Design review of a nanobody against a Klebsiella pneumoniae YncE family protein

The target is a YncE family protein from Klebsiella pneumoniae.

Target sequence: YHLRFSPDMKWLVTAANRLNHVDFYRWDGKDLTLAKRVSTGKTPSHLWIDSQSRTVYSTMQDSDELVAVDMATQQIKWRIKTGPMPA

Starting nanobody: QVQLVESGGGLVQAGGSLRLSCAASGIISSIINMGWYRQAPGKERELVAGILLEIGYTYYADSVKGRFTISRDNAKNTVYLQMNSLKPEDTAVYYCAAQLDSNVEKNYWGQGTQVTVSS

Backbone model:
């Protein structure tokens, strides 16, 4: 499982790989509060957050996808195939 | 509009190496992903390697893992494919591809560059 704070320190994002969710916890300096659970694809594993705290990227190991989630709306922006399937 | 120009293809003996380049021009700020596909005679075009430009995440077809490396330049408008330990089955036309944030299901394609690996 992977965890990452956004660079602006407002969010903790988690990859719940057995539950196929990426979760957003709001950080206020003392407490974490679950704000959003985003259904993604199978087995979210790695997380990246861009340096401007705008986008979360996660790999979906069991569905061969890379998913981008908008930090502000906490909705999927796009997903792309990373596996061997033709376009 | 985005234009992609490949270079670096050629004829090489098995076990050899080639380095492909793909330069993107046009509205390059919208490109989220670039990659390489290949098509051998009588086969469908298949993914070889890709890179998510913002974060540098790379991914590969199983058949090329450990032999091929995709990379990008600092300006994020050129990608490279270093192809080592080449085999005759790597013979194909190699196409550069880009996906834009406005429509990730559409690939923009280069014209392709031939790679031929002789035994």
């Amino acid at each position: 499982y992977h965890l990452r704070f956004s660079p602006d320190m407002k969010w903790l994002v988690t990859a719940a790989n057995r539950l196929n969710h990426v979760d957003f916890y709001r950080w206020d300096g003392k407490d974490l509060t679950l704000a959003k659970r985003v259904s993604t694809g199978k087995t979210p594993s790695h997380l990246w957050i861009d340096s401007q705290s705008r986008t979360v990227y996660s790999t979906m190991q069991d569905s061969d996808e890379l998913v981008a989630v908008d930090m502000a709306t906490q909705q999927i922006k796009w997903r792309i195939k990373t596996g061997p399937m033709p376009a | 509009q985005v234009q992609l120009v490949e270079s670096g293809g050629g004829l090489v003996q098995a076990g050899g190496s080639l380095r492909l380049s793909c330069a993107a021009s046009g509205i390059i700020s919208s490109i989220i992903n670039m990659g390489w596909y290949r098509q051998a005679p009588g086969k469908e075009r298949e993914l070889v390697a890709g890179i998510l430009l913002e974060i540098g995440y790379t991914y590969y077809a199983d058949s090329v893992k450990g032999r091929f490396t995709i990379s990008r330049d600092n300006a994020k408008n050129t990608v490279y494919l270093q192809m080592n330990s080449l085999k005759p089955e790597d013979t194909a036309v190699y196409y550069c591809a880009a996906q834009l944030d406005s429509n990730v299901e559409k690939n923009y394609w280069g014209q392709g560059t031939q790679v031929t690996v002789s035994s």

The structures and binding effects here are model predictions, and experiments might show something different.

Step 1 makes L52F and Y59F in CDR2 and V104P in CDR3. In the starting design, the initial reference, L52 rests against target Y57, L66 and W78, Y59 against target T82, and V104 against target W78 and I80. These substitutions weaken predicted affinity. The variant cannot be placed reliably on the target, so contacts offer no explanation.

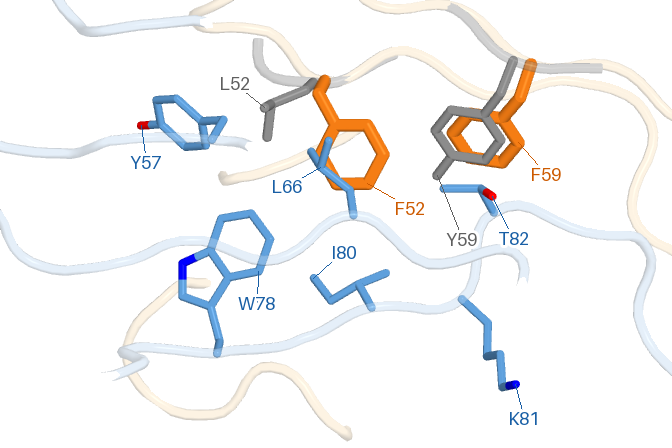
L52F and Y59F near target Y57, L66, W78 and T82, with old side chains gray, new ones orange and target residues blue. Dashes in these pictures mark polar contacts in a single prediction; the text counts only contacts that most of the models share.

Step 2 combines I32L and N33H in CDR1 with L52S. I32 touches target W78, N33 touches target I80, and L52 meets target Y57, L66 and W78. The effect on this binder is sharply lower predicted affinity. No dependable pose emerges, though a small, polar serine may cover that hydrophobic patch poorly.

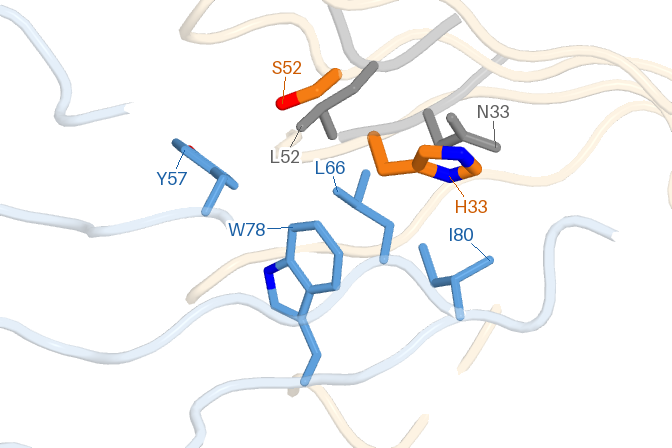
L52S and N33H beside target Y57, L66, W78 and I80.

Step 3 makes N33R, Y57W and Y59H. Binder Y57, in CDR2, lies against target W48 and T59, while N33 and Y59 meet target I80 and T82 respectively. The variant is predicted to bind far less strongly than the reference. Its placement is uncertain, and no single substitution can be blamed.

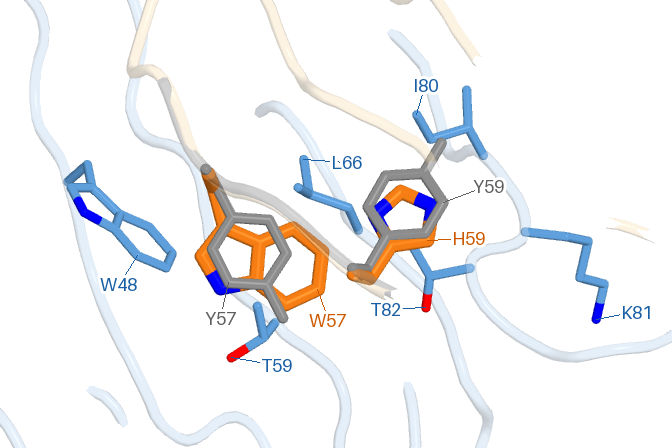
Y57W and Y59H laid onto the reference pose, near target W48, T59 and T82.

Step 4 pairs N33V with Y57W, again changing the residues that meet target I80, W48 and T59. Under this pair, modelled binding is worse. Tryptophan may be too bulky for the tyrosine's place, but there is no reliable pose to support that.

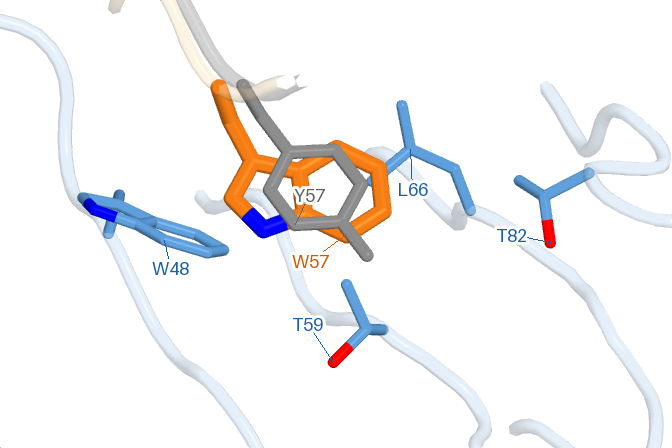
Y57W with target W48, T59, L66 and T82.

Step 5 makes Y59R, Q99N and V104A. Y59 contacts target T82, Q99 in CDR3 grazes target I80, and V104 sits on target W78 and I80. The set weakens predicted affinity and leaves the pose unresolved. Alanine may give up some of valine's nonpolar contact.

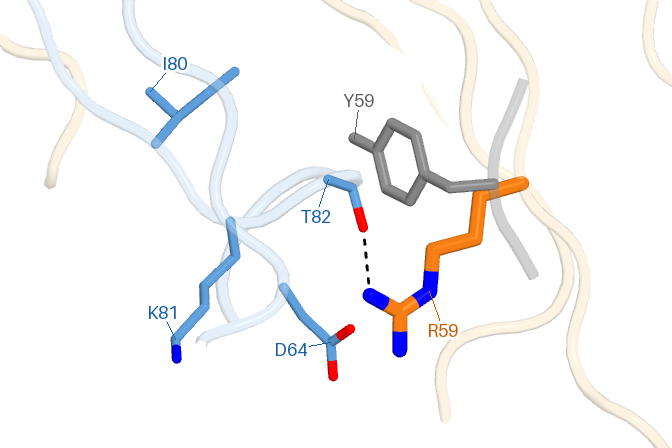
Y59R near target D64, I80, K81 and T82.

Step 6 applies Y57D and Y59W to the binder tyrosines that cover target W48, T59 and T82. The result is a steep drop in computed affinity. The new contacts are unknown, but a short, charged aspartate is probably a poor replacement for a ring against target W48.

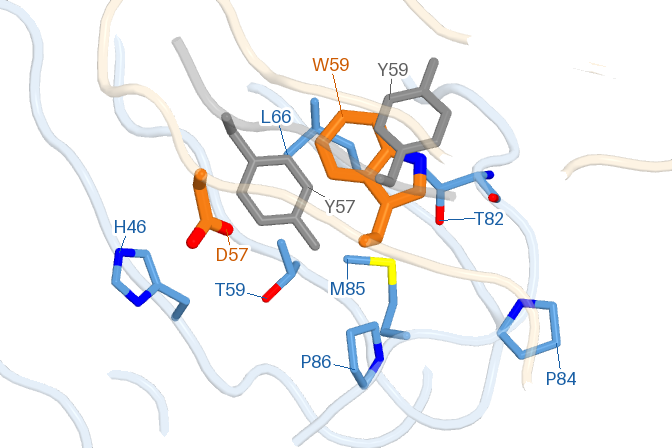
Y59W and Y57D near target H46, T59, L66 and T82.

Step 7 makes L52I and D101E. L52 contacts target Y57, L66 and W78, while D101 in CDR3 has no consistent partner. The variant is predicted to bind more strongly and becomes the reference. I52 only brushes target L66 and I80, but E101 forms a salt bridge with target K77 and leans on target W78. Glutamate's extra methylene plausibly brings the charge within reach of the lysine, although neither substitution is tested alone.

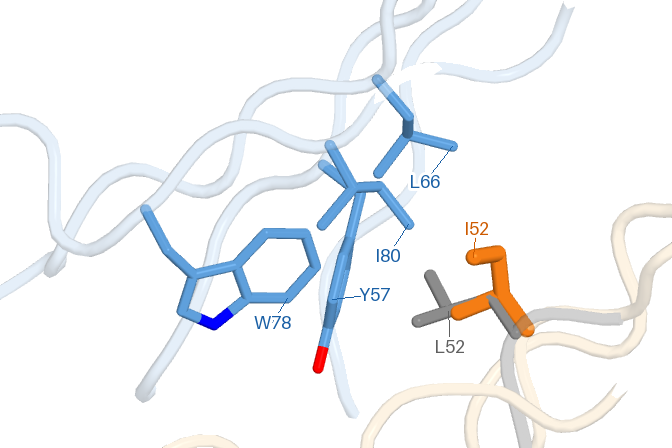
L52I among target Y57, L66, W78 and I80.

Step 8 combines E54I, Y59H and V104F. E54 in CDR2 lies against target Y57, Y59 against target T82, and V104 against target W78 and I80. Under these substitutions, predicted binding is much worse. No clear pose results, so crowding by the larger phenylalanine is only a possibility.

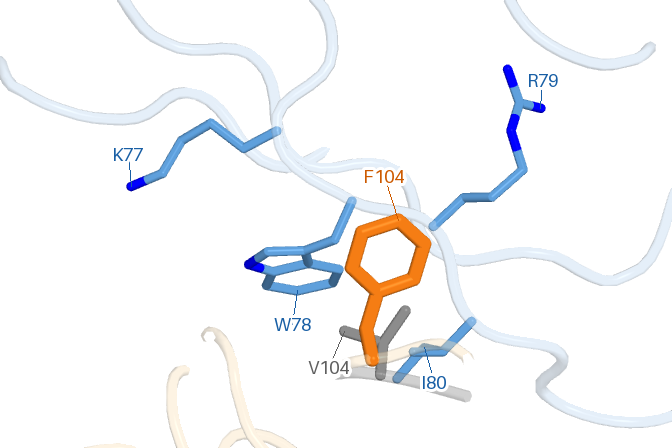
V104F beside target K77, W78, R79 and I80.

Step 9 makes N33F, I55W and E101D. N33 meets target I80, I55 in CDR2 rests on target W48 and Y57, and E101 pairs with target K77. The combination greatly weakens predicted affinity, with no trustworthy placement. The large rings may not fit, and the shorter acid probably forfeits the salt bridge.

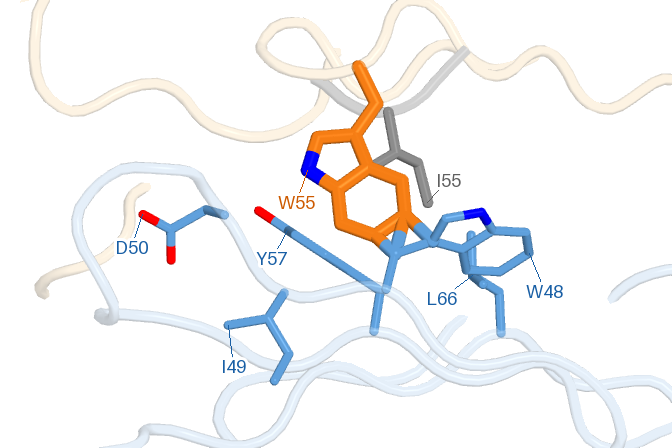
I55W near target W48, D50, Y57 and L66.

Step 10 makes Y59T, E101A and V104L, changing the contact with target T82, the bridge to target K77 and the packing against target W78 and I80. This lowers computed affinity by a wide margin. The pose is uncertain, but alanine cannot form a salt bridge, which likely contributes.

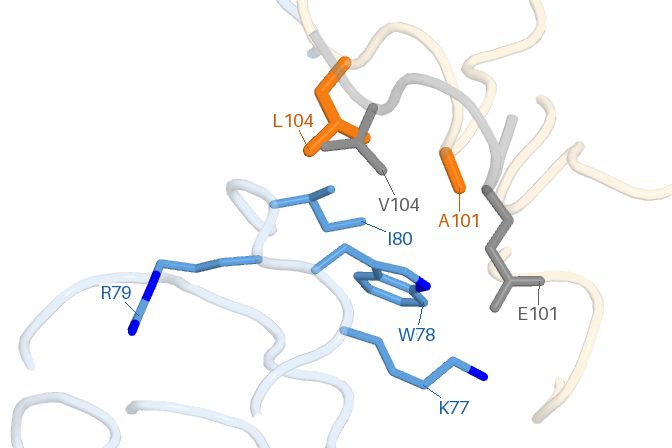
V104L and E101A with target K77, W78, R79 and I80.

Step 11 pairs Y59S, at the contact with target T82, with V104E, at the contact with target W78 and I80. The variant is expected to bind much less strongly than the reference. It has no settled pose; losing a ring and setting a charge against nonpolar side chains could both be costly.

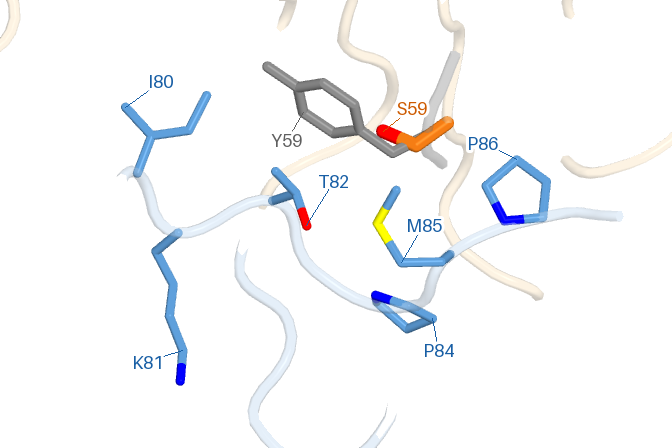
Y59S near target I80, K81, T82 and P84.

Step 12 makes G56S in CDR2 and N107P in CDR3, where neither old residue keeps contact with the target. Under this pair, predicted binding is better, and both carry forward into the reference. The new residues also lack steady contacts, but binder Y37 now reaches target A87. The benefit may be indirect, since serine and proline each restrict the backbone more than the residue they replace.

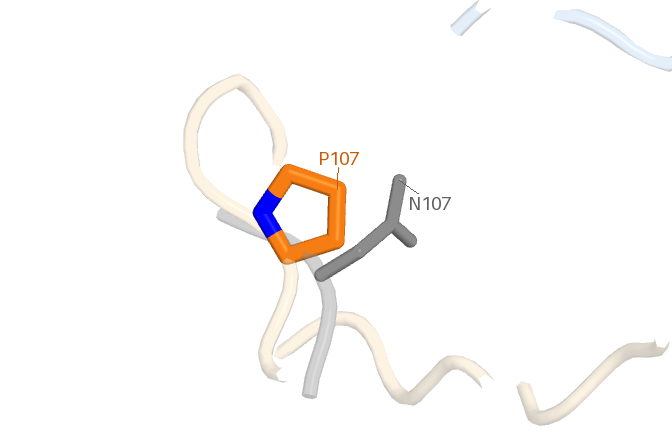
N107P, with no target residue close enough to be drawn.

Step 13 makes I55V and Y59E, where I55 touches target W48 and Y57, and Y59 touches target T82. The pair markedly weakens predicted affinity. The complex is too uncertain to read, though both replacements offer less nonpolar surface, which may matter.

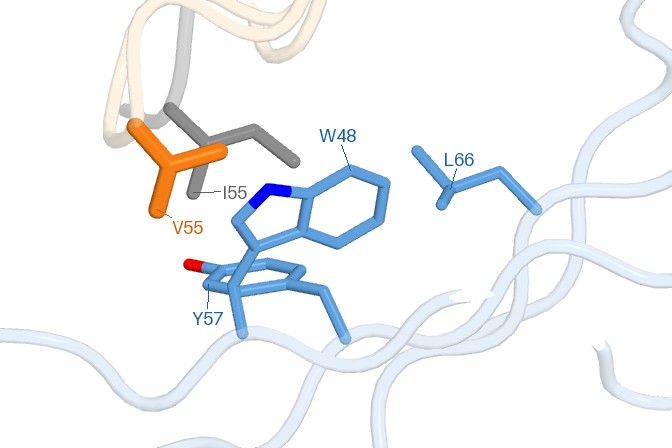
I55V beside target W48, Y57 and L66.

Step 14 combines I52L, Y57S and E101R. I52 now rests on target L66 and I80, binder Y57 on target W48, T59 and L66, and E101 engages target K77 and W78. The effect is far lower predicted affinity. The pose shifts: L52 regains its original contacts, S57 touches and hydrogen-bonds to target W48 alone, and R101 has no steady partner. Binder Y37 trades target A87 for M85 and a hydrogen bond to the K81 backbone, and binder E44 meets target P84, but E54 loses target Y57 and Y59 loses target T82. The gains apparently cannot offset losses that include the aromatic ring and the salt bridge.

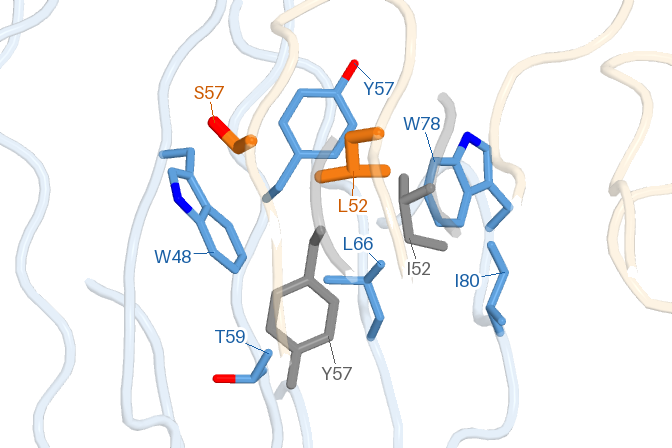
I52L and Y57S with target W48, Y57, T59, L66 and W78.

Step 15 makes I32S and Y59F, at the contacts with target W78 and T82 respectively. The variant is modelled as binding far less strongly than the reference, without a credible pose. Serine may suit the tryptophan poorly, and any cost of losing the tyrosine hydroxyl cannot be separated out.

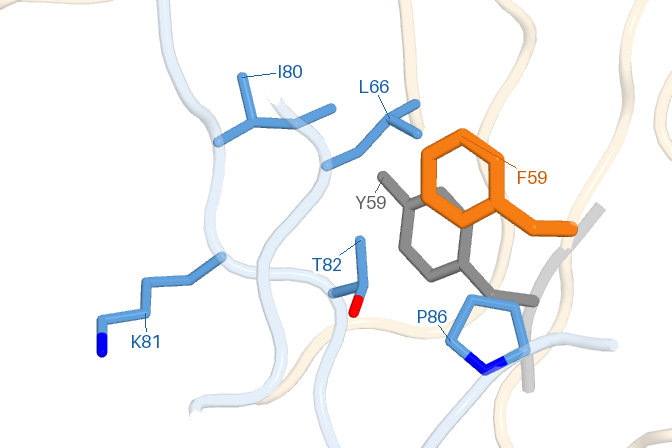
Y59F near target I80, K81, T82 and P86.

Step 16 pairs I55R with Y59F, changing the residues against target W48, Y57 and T82. Under these substitutions, computed binding is much worse. Placement is again unreliable, but a long, charged arginine may fit badly where isoleucine meets the rings.

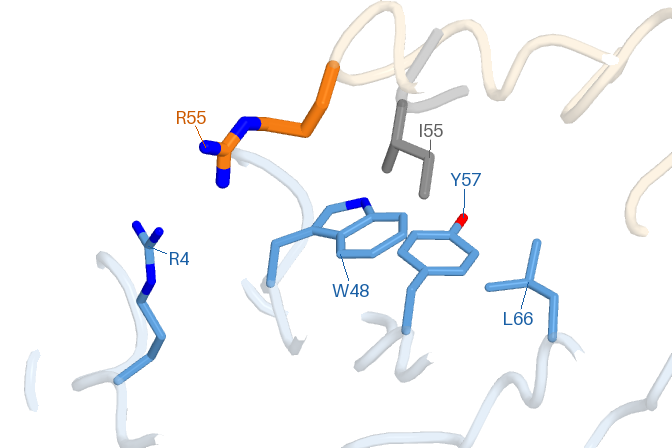
I55R with target R4, W48, Y57 and L66.

Step 17 makes E54D, I55L and V104L. E54 touches target Y57 and sits near the like charge of target D50; I55 meets target W48 and Y57, and V104 meets target W78 and I80. The set greatly weakens predicted affinity. D54 only skims target Y57, L55 exchanges target W48 for L66, and L104 loses target I80. This suggests that shape matters at binder positions 55 and 104, beyond hydrophobicity.

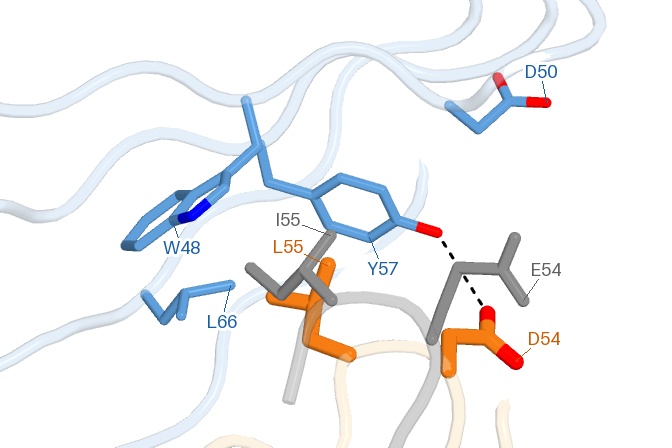
I55L and E54D near target W48, D50, Y57 and L66.

Step 18 combines I32V, N33A and E54D. I32 contacts target W78, N33 contacts target I80, and E54 lies on target Y57 near D50. Here the effect is higher predicted affinity, and the variant becomes the reference. V32 keeps target W78, A33 only grazes target I80, and D54 both touches and hydrogen-bonds to target Y57, still close to D50. Binder E101 shifts its packing from target W78 to K77. The hydrogen bond may help, but E54D does not form it in step 17, so its value probably depends on the surrounding residues.

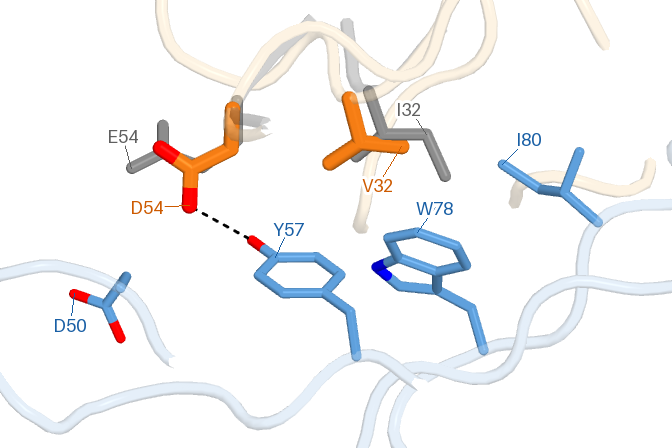
E54D and I32V with target D50, Y57, W78 and I80.

The best design overall is that of step 18, carrying I32V, N33A, L52I, E54D, G56S, D101E and N107P. It is predicted to bind far better than the start, with moderate confidence in the modelled interface.

Final nanobody: QVQLVESGGGLVQAGGSLRLSCAASGIISSIVAMGWYRQAPGKERELVAGIILDISYTYYADSVKGRFTISRDNAKNTVYLQMNSLKPEDTAVYYCAAQLESNVEKPYWGQGTQVTVSS

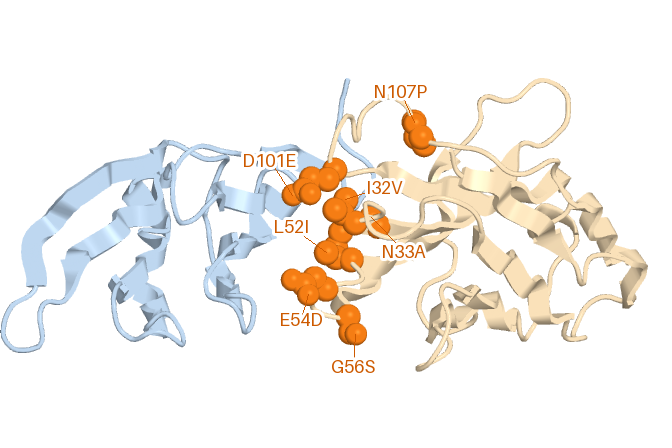
The whole final complex, with the target pale blue, the binder pale orange and side chains that differ from the start as orange spheres.

The predictions favor a binder that covers the target's hydrophobic strand residues with compact, branched side chains: V32 on target W78, I52 on target L66, W78 and I80, I55 on target W48 and Y57, and V104 on target W78 and I80. They favor keeping binder Y57 against target W48, T59 and L66, and binder Y59 against target T82. Binder Q99 and framework L47 add contacts with target I80 and G83. The preferred polar partners are glutamate at binder position 101, long enough to reach target K77, and aspartate at 54, hydrogen-bonded to target Y57 despite the nearby D50. Binder A33, S56 and P107 accompany predicted gains with little or no direct contact.

The predictions argue against serine at binder positions 32 and 52, bulky residues at 33, and shortening, removing or reversing the acid at 101. Every variant that replaces binder I55, Y57, Y59 or V104 is predicted to bind worse, even when the change is conservative. Because substitutions always come in groups, these preferences for individual positions remain inferences.